# Shaping a minibinder against an SCP2 domain

The target is an SCP2 sterol-binding domain-containing protein from Pseudomonadota.

Target sequence: MSPRELLHQLPSVFNKVAAGPLRCTIQFIASESAYVTVADGTCTVCDGTAPDADLVVTLSDKYLVELLKGKLNPAIGLMLRKLKAEGNLDLGMSLTSLFDFSKL

Starting minibinder: SNSPKAKKMIAKIEKLKNKIIDKAEELGDLGNEINVEILALENVLARKPDNKALKAKIKDAKAVVKEHKKAISMLAKIHLKLDKLIEELKQ

Backbone model:
């Protein structure tokens, strides 16, 4: 399954209780880009580039698959330079709270 | 613009950054071990869904995993601050 296809499964593992009132957009940049929007207890995914993202995450397809399958902690990935993050880094650290990657 | 004293301090900070990464990975491994046990306990609970003691154990274990994730995030923030300190010392 491609990383883009995995990204589109994020709504199925979204934790709306953990998200609470959070409103954010997270851009993923890999060979194929997509962005995730969290608002009003819901999560949607769109292909391409968001007009205004709170966090931009750039990584190889390999590391994106590892991230989405719960094999790479985002904070550890950042420290090991397996991913690059710009914007709201607290949001990046919260990815494993917003999504249950163990279920992908 | 790097004095010999600044270069020695940068090397010490780089070593500290590596220790932070090692500790974050250790916490990640421990959190993963707890998650494996949580999944096993959830399977038992599915067969006995009215077991309140087991529900409480699972809730407590999930709280521990959440604290491990918070600790890793705090270590990453310290690592980022150390990166900024190195950049300042190079100026």
């Amino acid at each position: 399954m491609s990383p883009r296809e995995l990204l589109h499964q994020l709504p199925s593992v979204f934790n709306k209780v953990a998200a609470g009132p959070l409103r954010c957009t997270i851009q993923f940049i890999a060979s194929e880009s997509a962005y995730v929007t969290v608002a009003d207890g819901t999560c949607t995914v769109c292909d391409g580039t968001a007009p205004d993202a709170d966090l931009v995450v750039t990584l190889s397809d390999k590391y994106l698959v590892e991230l989405l399958k719960g094999k790479l902690n985002p904070a550890i990935g950042l420290m090991l330079r397996k991913l690059k993050a710009e914007g709201n880094l607290d949001l990046g650290m919260s990815l494993t709270s917003l999504f249950d990657f163990s279920k992908l | 613009s790097n004095s010999p004293k600044a270069k020695k301090m940068i090397a010490k900070i780089e070593k500290l950054k590596n220790k932070i990464i090692d500790k974050a990975e250790e916490l990640g491994d421990l959190g993963n071990e707890i998650n494996v046990e949580i999944l096993a306990l959830e399977n038992v609970l599915a067969r006995k869904p009215d077991n309140k003691a087991l529900k409480a154990k699972i809730k407590d274990a999930k709280a521990v995993v959440k604290e491990h994730k918070k600790a890793i995030s705090m270590l990453a923030k310290i690592h980022l601050k150390l990166d900024k300190l190195i950049e300042e010392l190079k100026q």

All structures and binding outcomes here are computational predictions, and none has been measured.

## Around the target's M79

Problem: In the binder's second helix, the small A76 rests against the target's A75, M79 and M93. How does swapping A to F at position 76 change the design?

Solution: The mutant scores above the starting design and becomes the running best. F76 keeps the alanine's partners and also reaches the target's L78 and L89. The ring probably fills a hydrophobic hollow that a methyl group leaves mostly empty.

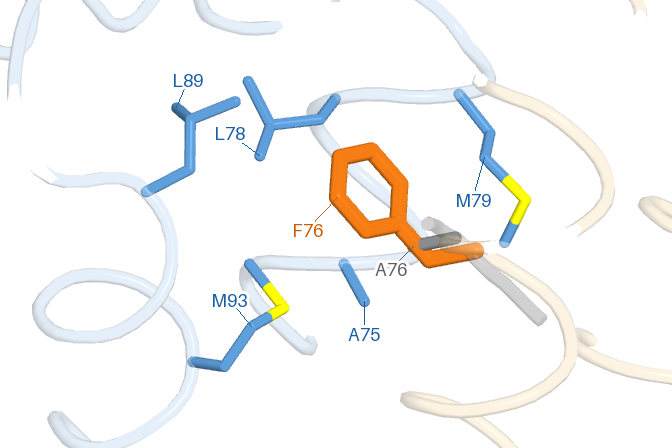
The swap of A to F at position 76, with the old side chain in gray, the new one in orange, and the target's A75, L78, M79, L89 and M93 in blue. Each close-up shows one of several predicted models, with close polar atoms joined by dashes; the description keeps to bonds found in a majority of the models.

Problem: In the binder's first helix, I21 lies against the target's M79 and L80, and E25 grazes its I76 and L80. The binder's H79, in the second helix, also meets the target's M79. What follows from I to W at position 21, E to W at position 25 and H to Y at position 79 together?

Solution: This mutant scores far below the running best, with no reliable binding arrangement predicted. So much added bulk may crowd the target's helix, but no single swap can be blamed.

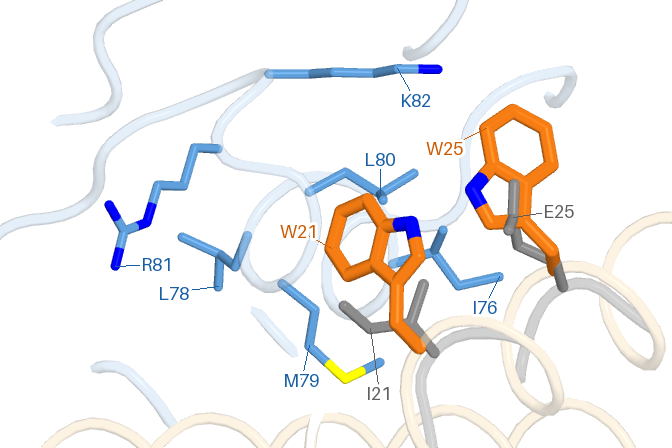
I to W at position 21 and E to W at position 25, laid onto the earlier design's pose near the target's I76, M79 and L80.

Problem: The binder's L75, in the second helix, only brushes the target's M79. What does L to Y at position 75 do?

Solution: The mutant scores level with the running best and is not kept. Tyrosine makes the same glancing contact, which suggests that this position offers a ring little extra surface to cover.

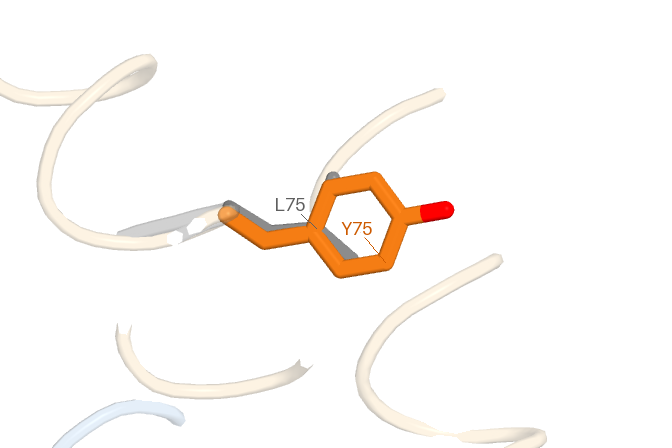
L to Y at position 75, with no target residue close enough to be drawn.

Problem: The binder's K17, in the first helix, sits near the like-charged R81 of the target. In the second helix, K69 leans on the target's T96, and D83 has no lasting partner. How do K to P at position 17, K to Y at position 69 and D to S at position 83 fare together?

Solution: The result scores far below the running best, and the prediction cannot place the binder with confidence. Proline lacks the backbone NH that a helix relies on, so it may distort the first helix and outweigh any relief from charge repulsion. The other swaps could also contribute.

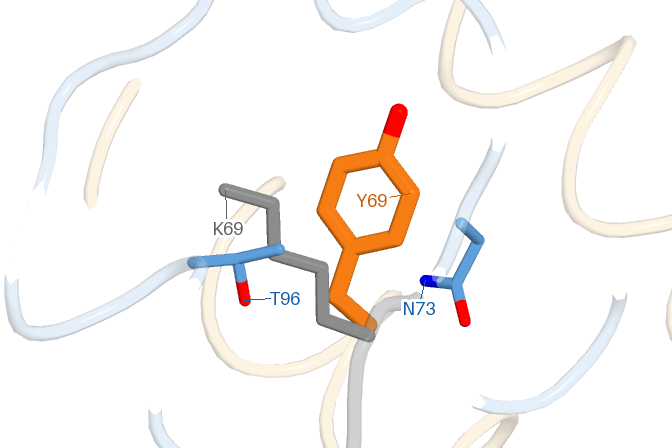
K to Y at position 69, laid onto the earlier design's pose beside the target's N73 and T96.

## Near the target's K103, L89 and N73

Problem: The binder's E42, in the first helix, lightly touches the target's K103. What is the effect of E to W at position 42?

Solution: The mutant scores below the running best. W42 finds no consistent partner on the target. The swap likely gives up an attraction between opposite charges without burying any hydrophobic surface in return.

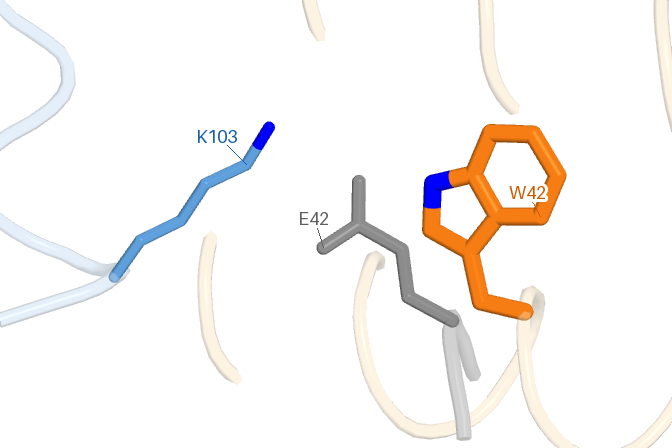
E to W at position 42, with the target's K103.

Problem: In the second helix, the binder's L80 just reaches the target's L89. How does L to M at position 80 compare?

Solution: It scores about the same as the running best, so leucine stays. The flexible methionine settles more fully against the target's L89, but the closer contact brings no predicted gain.

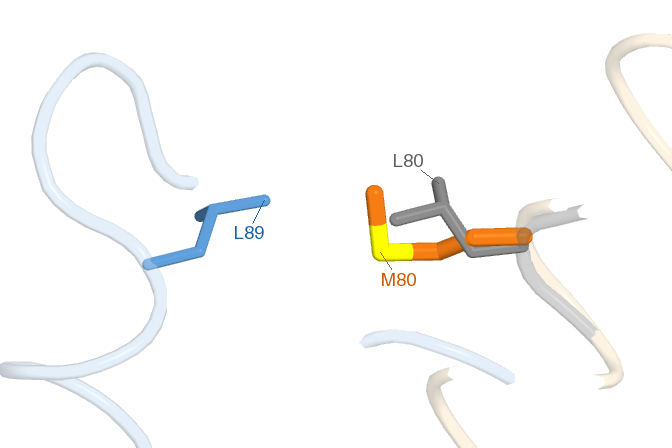
L to M at position 80, with the target's L89.

Problem: The binder's E25 skims the target's I76 and L80, K69 rests on its T96, and I72, in the second helix, now meets its N73 and I76. What comes of combining E to D at position 25, K to R at position 69 and I to Y at position 72?

Solution: The combination scores far below the running best and yields no trustworthy model of the complex. Tyrosine may be too large for the space at position 72, although the effects of the shorter acid and the arginine cannot be separated from it.

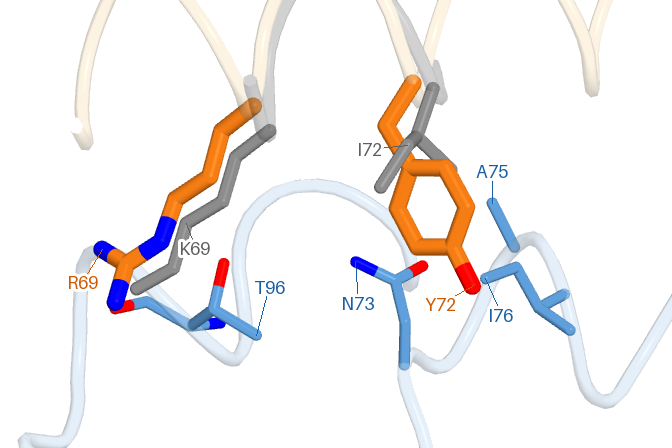
I to Y at position 72 and K to R at position 69, laid onto the earlier design's pose near the target's N73, A75, I76 and T96.

Problem: The binder's L80 still has only a faint contact with the target's L89. What happens with L to Q at position 80?

Solution: The mutant scores on a par with the running best and is set aside. Glutamine grazes the target's L89 much as leucine does. Since leucine, methionine and a polar amide all fare alike, this position probably lies at the edge of the hydrophobic patch.

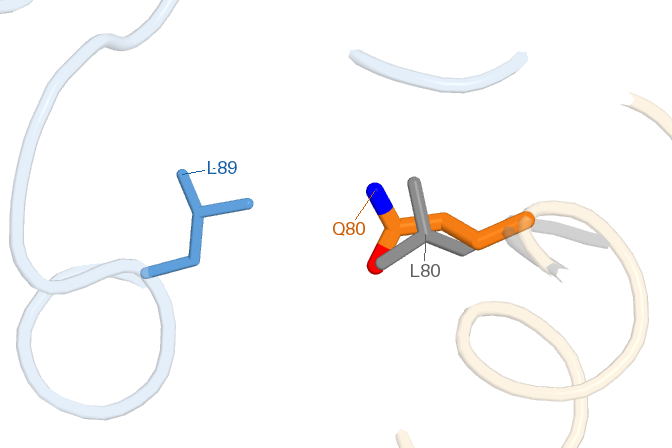
L to Q at position 80, with the target's L89.

Problem: The binder's K69 lies against the target's T96. How does K to Q at position 69 fare by itself?

Solution: This mutant scores above the running best and takes its place. Q69 forms a hydrogen bond with the target's N73. A neutral amide can both donate and accept hydrogen bonds, and it seems to suit this polar, uncharged spot better than lysine does. Tyrosine and arginine appear here only alongside other swaps, so their own effects remain unknown.

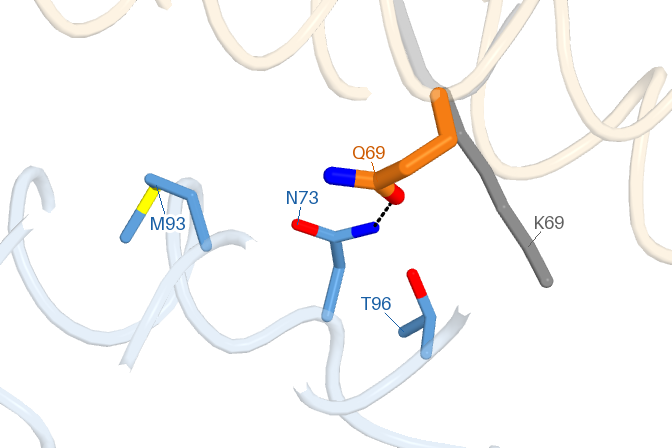
K to Q at position 69, with the target's N73, M93 and T96.

Problem: The binder's G28, in the first helix, and K66, in the second, have no regular contact with the target, while its H79 rests on the target's M79. What do G to S at position 28, K to A at position 66 and H to F at position 79 do together?

Solution: The mutant scores above the running best, and all three swaps are carried forward. S28 lightly touches the target's N73 and I76, A66 stays out of contact, and F79 keeps the contact with the target's M79. A nonpolar ring may suit methionine better than histidine does, and replacing glycine may steady the first helix. The credit cannot be assigned to any one swap.

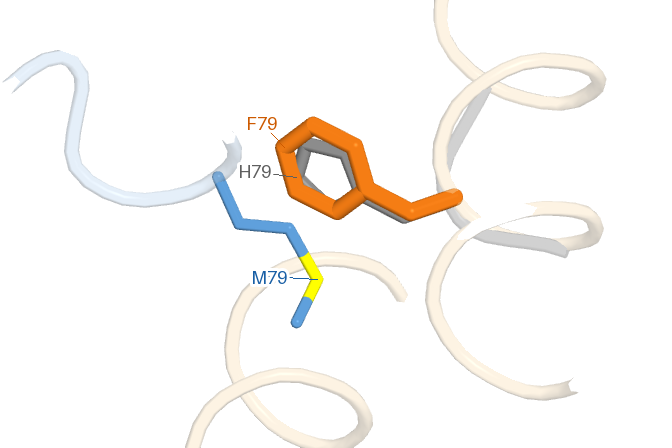
H to F at position 79, with the target's M79.

## The rim of the interface

Problem: The binder's N32, in the first helix, grazes G70 in a target loop. What does N to Q at position 32 change?

Solution: The mutant scores level with the running best and is not adopted. The longer Q32 hydrogen-bonds to the backbone of the target's G70, and the binder's K62 is no longer close to the like-charged K103 of the target. Both changes look helpful, yet neither shows in the outcome. A hydrogen bond at the rim may merely replace one with water.

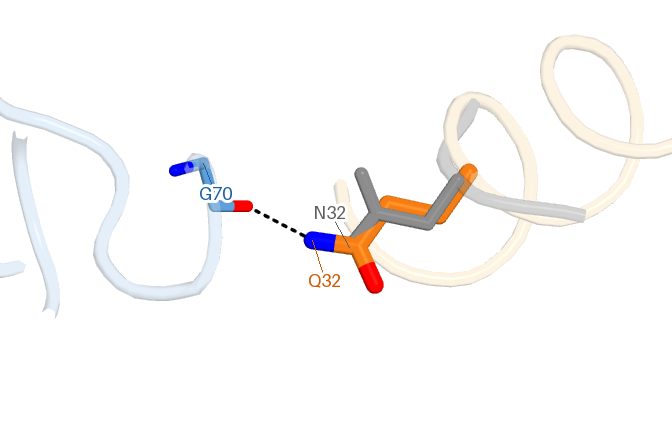
N to Q at position 32, with the target's G70.

Problem: The binder's H68 sits in the second helix without a lasting target contact. How does H to Y at position 68 turn out?

Solution: It scores much the same as the running best, which stays in place. Y68 also finds no partner, so the larger ring apparently adds nothing to the interface.

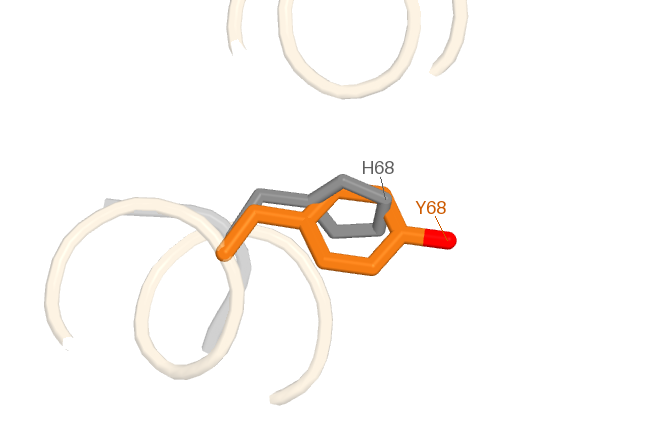
H to Y at position 68, with no target residue near enough to be drawn.

Problem: In the binder's first helix, D22 makes no consistent contact with the target. What is the effect of reversing its charge, with D to K at position 22?

Solution: The mutant scores even with the running best and is dropped. K22 likewise stays clear of the target, probably too far away for its charge to matter.

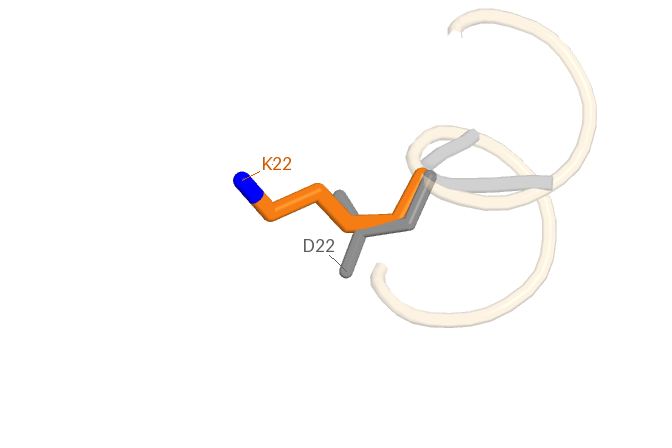
D to K at position 22, with no target residue within drawing range.

Problem: Farther along that helix, the binder's D29 also lacks a regular partner. What about D to S at position 29?

Solution: The mutant scores neither above nor below the running best, and aspartate stays. Serine gains no contact, and the lost negative charge seems unimportant here.

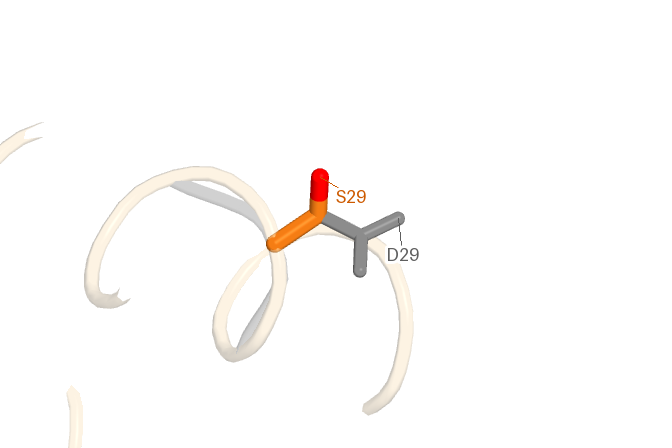
D to S at position 29, with no target residue close enough to appear.

## Along the target's I76 helix and the nearby loop

Problem: The binder's I21 nestles against the target's M79 and L80. How does I to V at position 21 fare?

Solution: The mutant scores about level with the running best, so isoleucine is retained. V21 touches the same target residues. Valine is smaller but still branched and nonpolar, which appears to be enough.

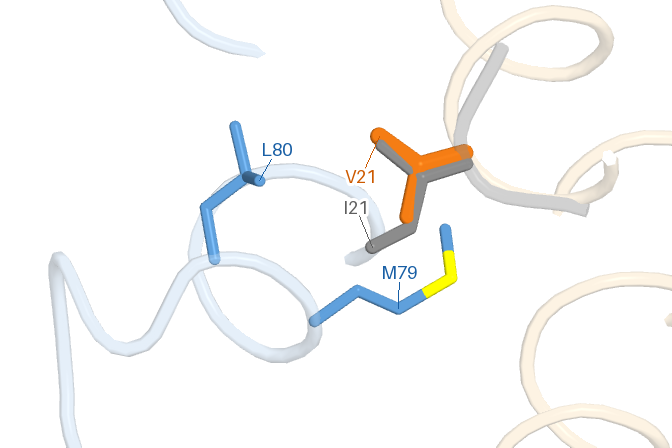
I to V at position 21, with the target's M79 and L80.

Problem: Starting again from the binder's I21, in contact with the target's M79 and L80, what does I to Q at position 21 do?

Solution: This mutant scores far below the running best. Q21 still meets the target's M79 and L80, and even hydrogen-bonds to the backbone of that methionine. Elsewhere, the binder's I72 loses its contact with the target's N73, and its K62 is no longer near the target's K103. The likely cost is placing a polar amide against a greasy surface, which the new bond does not repay. Together with the valine result, this suggests that the position needs a compact nonpolar side chain.

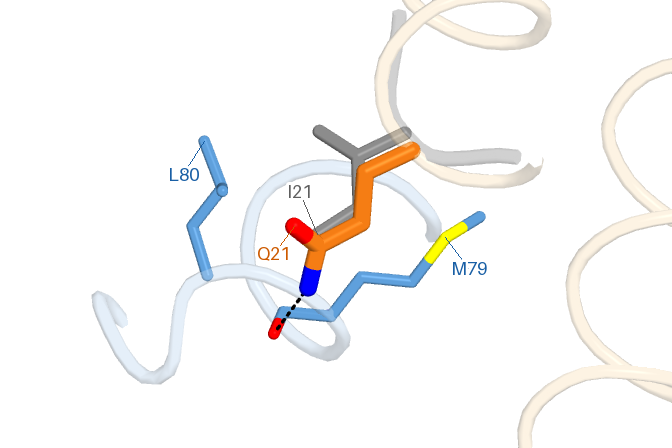
I to Q at position 21, with the target's M79 and L80.

Problem: In the running best, the binder's I72 rests against the target's N73. What follows from I to L at position 72?

Solution: The mutant scores below the running best. L72 leans on the target's I76 instead of N73, and the binder's K62 again ends up away from the target's K103. Leucine has the same size as isoleucine but branches farther from the backbone, so shape probably matters here.

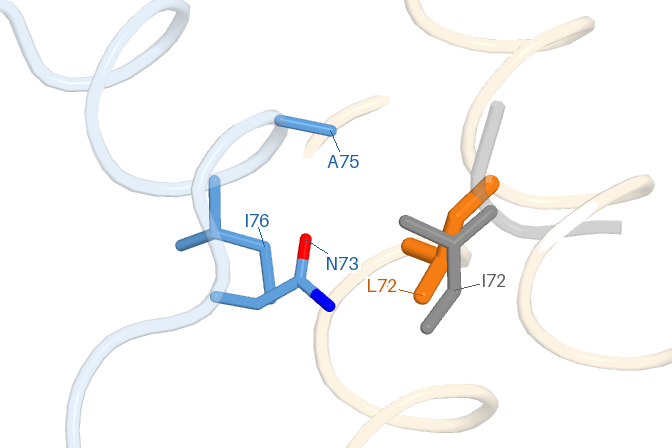
I to L at position 72, with the target's N73, A75 and I76.

Problem: In the binder's first helix, N32 brushes the target's G70, while E33 and N35 have no lasting contacts. How do N to Q at position 32, E to K at position 33 and N to D at position 35 fare together?

Solution: The mutant scores on a par with the running best and is not carried forward. Q32 skims the target's G70 and K71, D35 meets its S102, and K33 remains unpartnered. The binder's K62 also loses its closeness to the target's K103. These peripheral contacts seem to add little, though opposing effects could be cancelling.

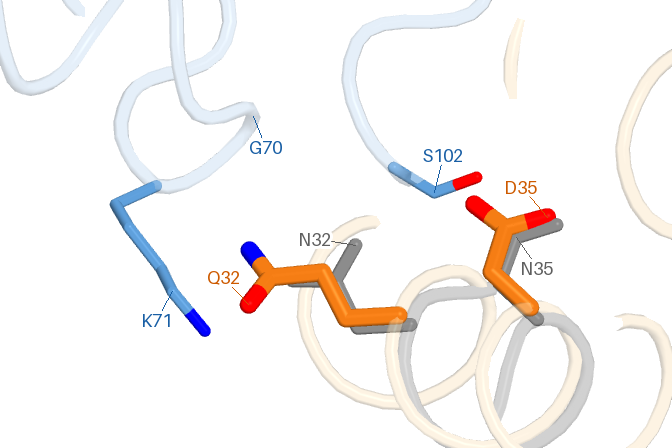
N to Q at position 32 and N to D at position 35, with the target's G70, K71 and S102.

## What the target wants

The best design overall carries A to F at position 76, K to Q at position 69, G to S at position 28, K to A at position 66 and H to F at position 79. It scores far above the starting design, and its interface is predicted with confidence.

Final sequence: SNSPKAKKMIAKIEKLKNKIIDKAEELSDLGNEINVEILALENVLARKPDNKALKAKIKDAKAVVAEHQKAISMLFKIFLKLDKLIEELKQ

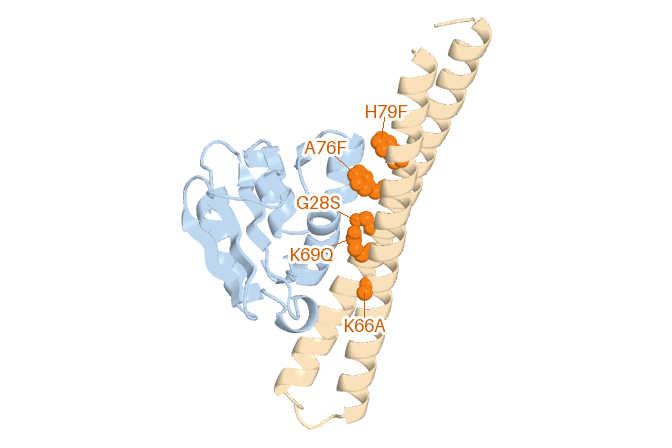
The whole final complex, with the target in pale blue, the binder in pale orange and the side chains that differ from the start as orange spheres.

The predictions favor a hydrophobic center built on phenylalanine at binder position 76, among the target's A75, L78, M79, L89 and M93. Beside it, position 21 needs a compact nonpolar residue, isoleucine or valine, against the target's M79 and L80. Position 72 prefers isoleucine to leucine. The binder's F79 also covers the target's M79, although its benefit is seen only together with S28 and A66.

Around this center, the models favor glutamine at position 69, which in the final design hydrogen-bonds to the target's N73 and T96. They also favor keeping glutamate at position 42, which now forms a salt bridge with the target's K103. The binder's K77 pairs with the target's D90, S73 meets its M93, A24 and E25 lie against its I76, and L39 against its K103, but none of these is tested alone.

The predictions argue against a polar amide at position 21 and tryptophan at position 42. More tentatively, they warn against proline within the first helix and several bulky additions at once. Swaps at binder positions 22, 29, 32, 68, 75 and 80 change little, and an extra contact or hydrogen bond does not by itself mean stronger predicted binding.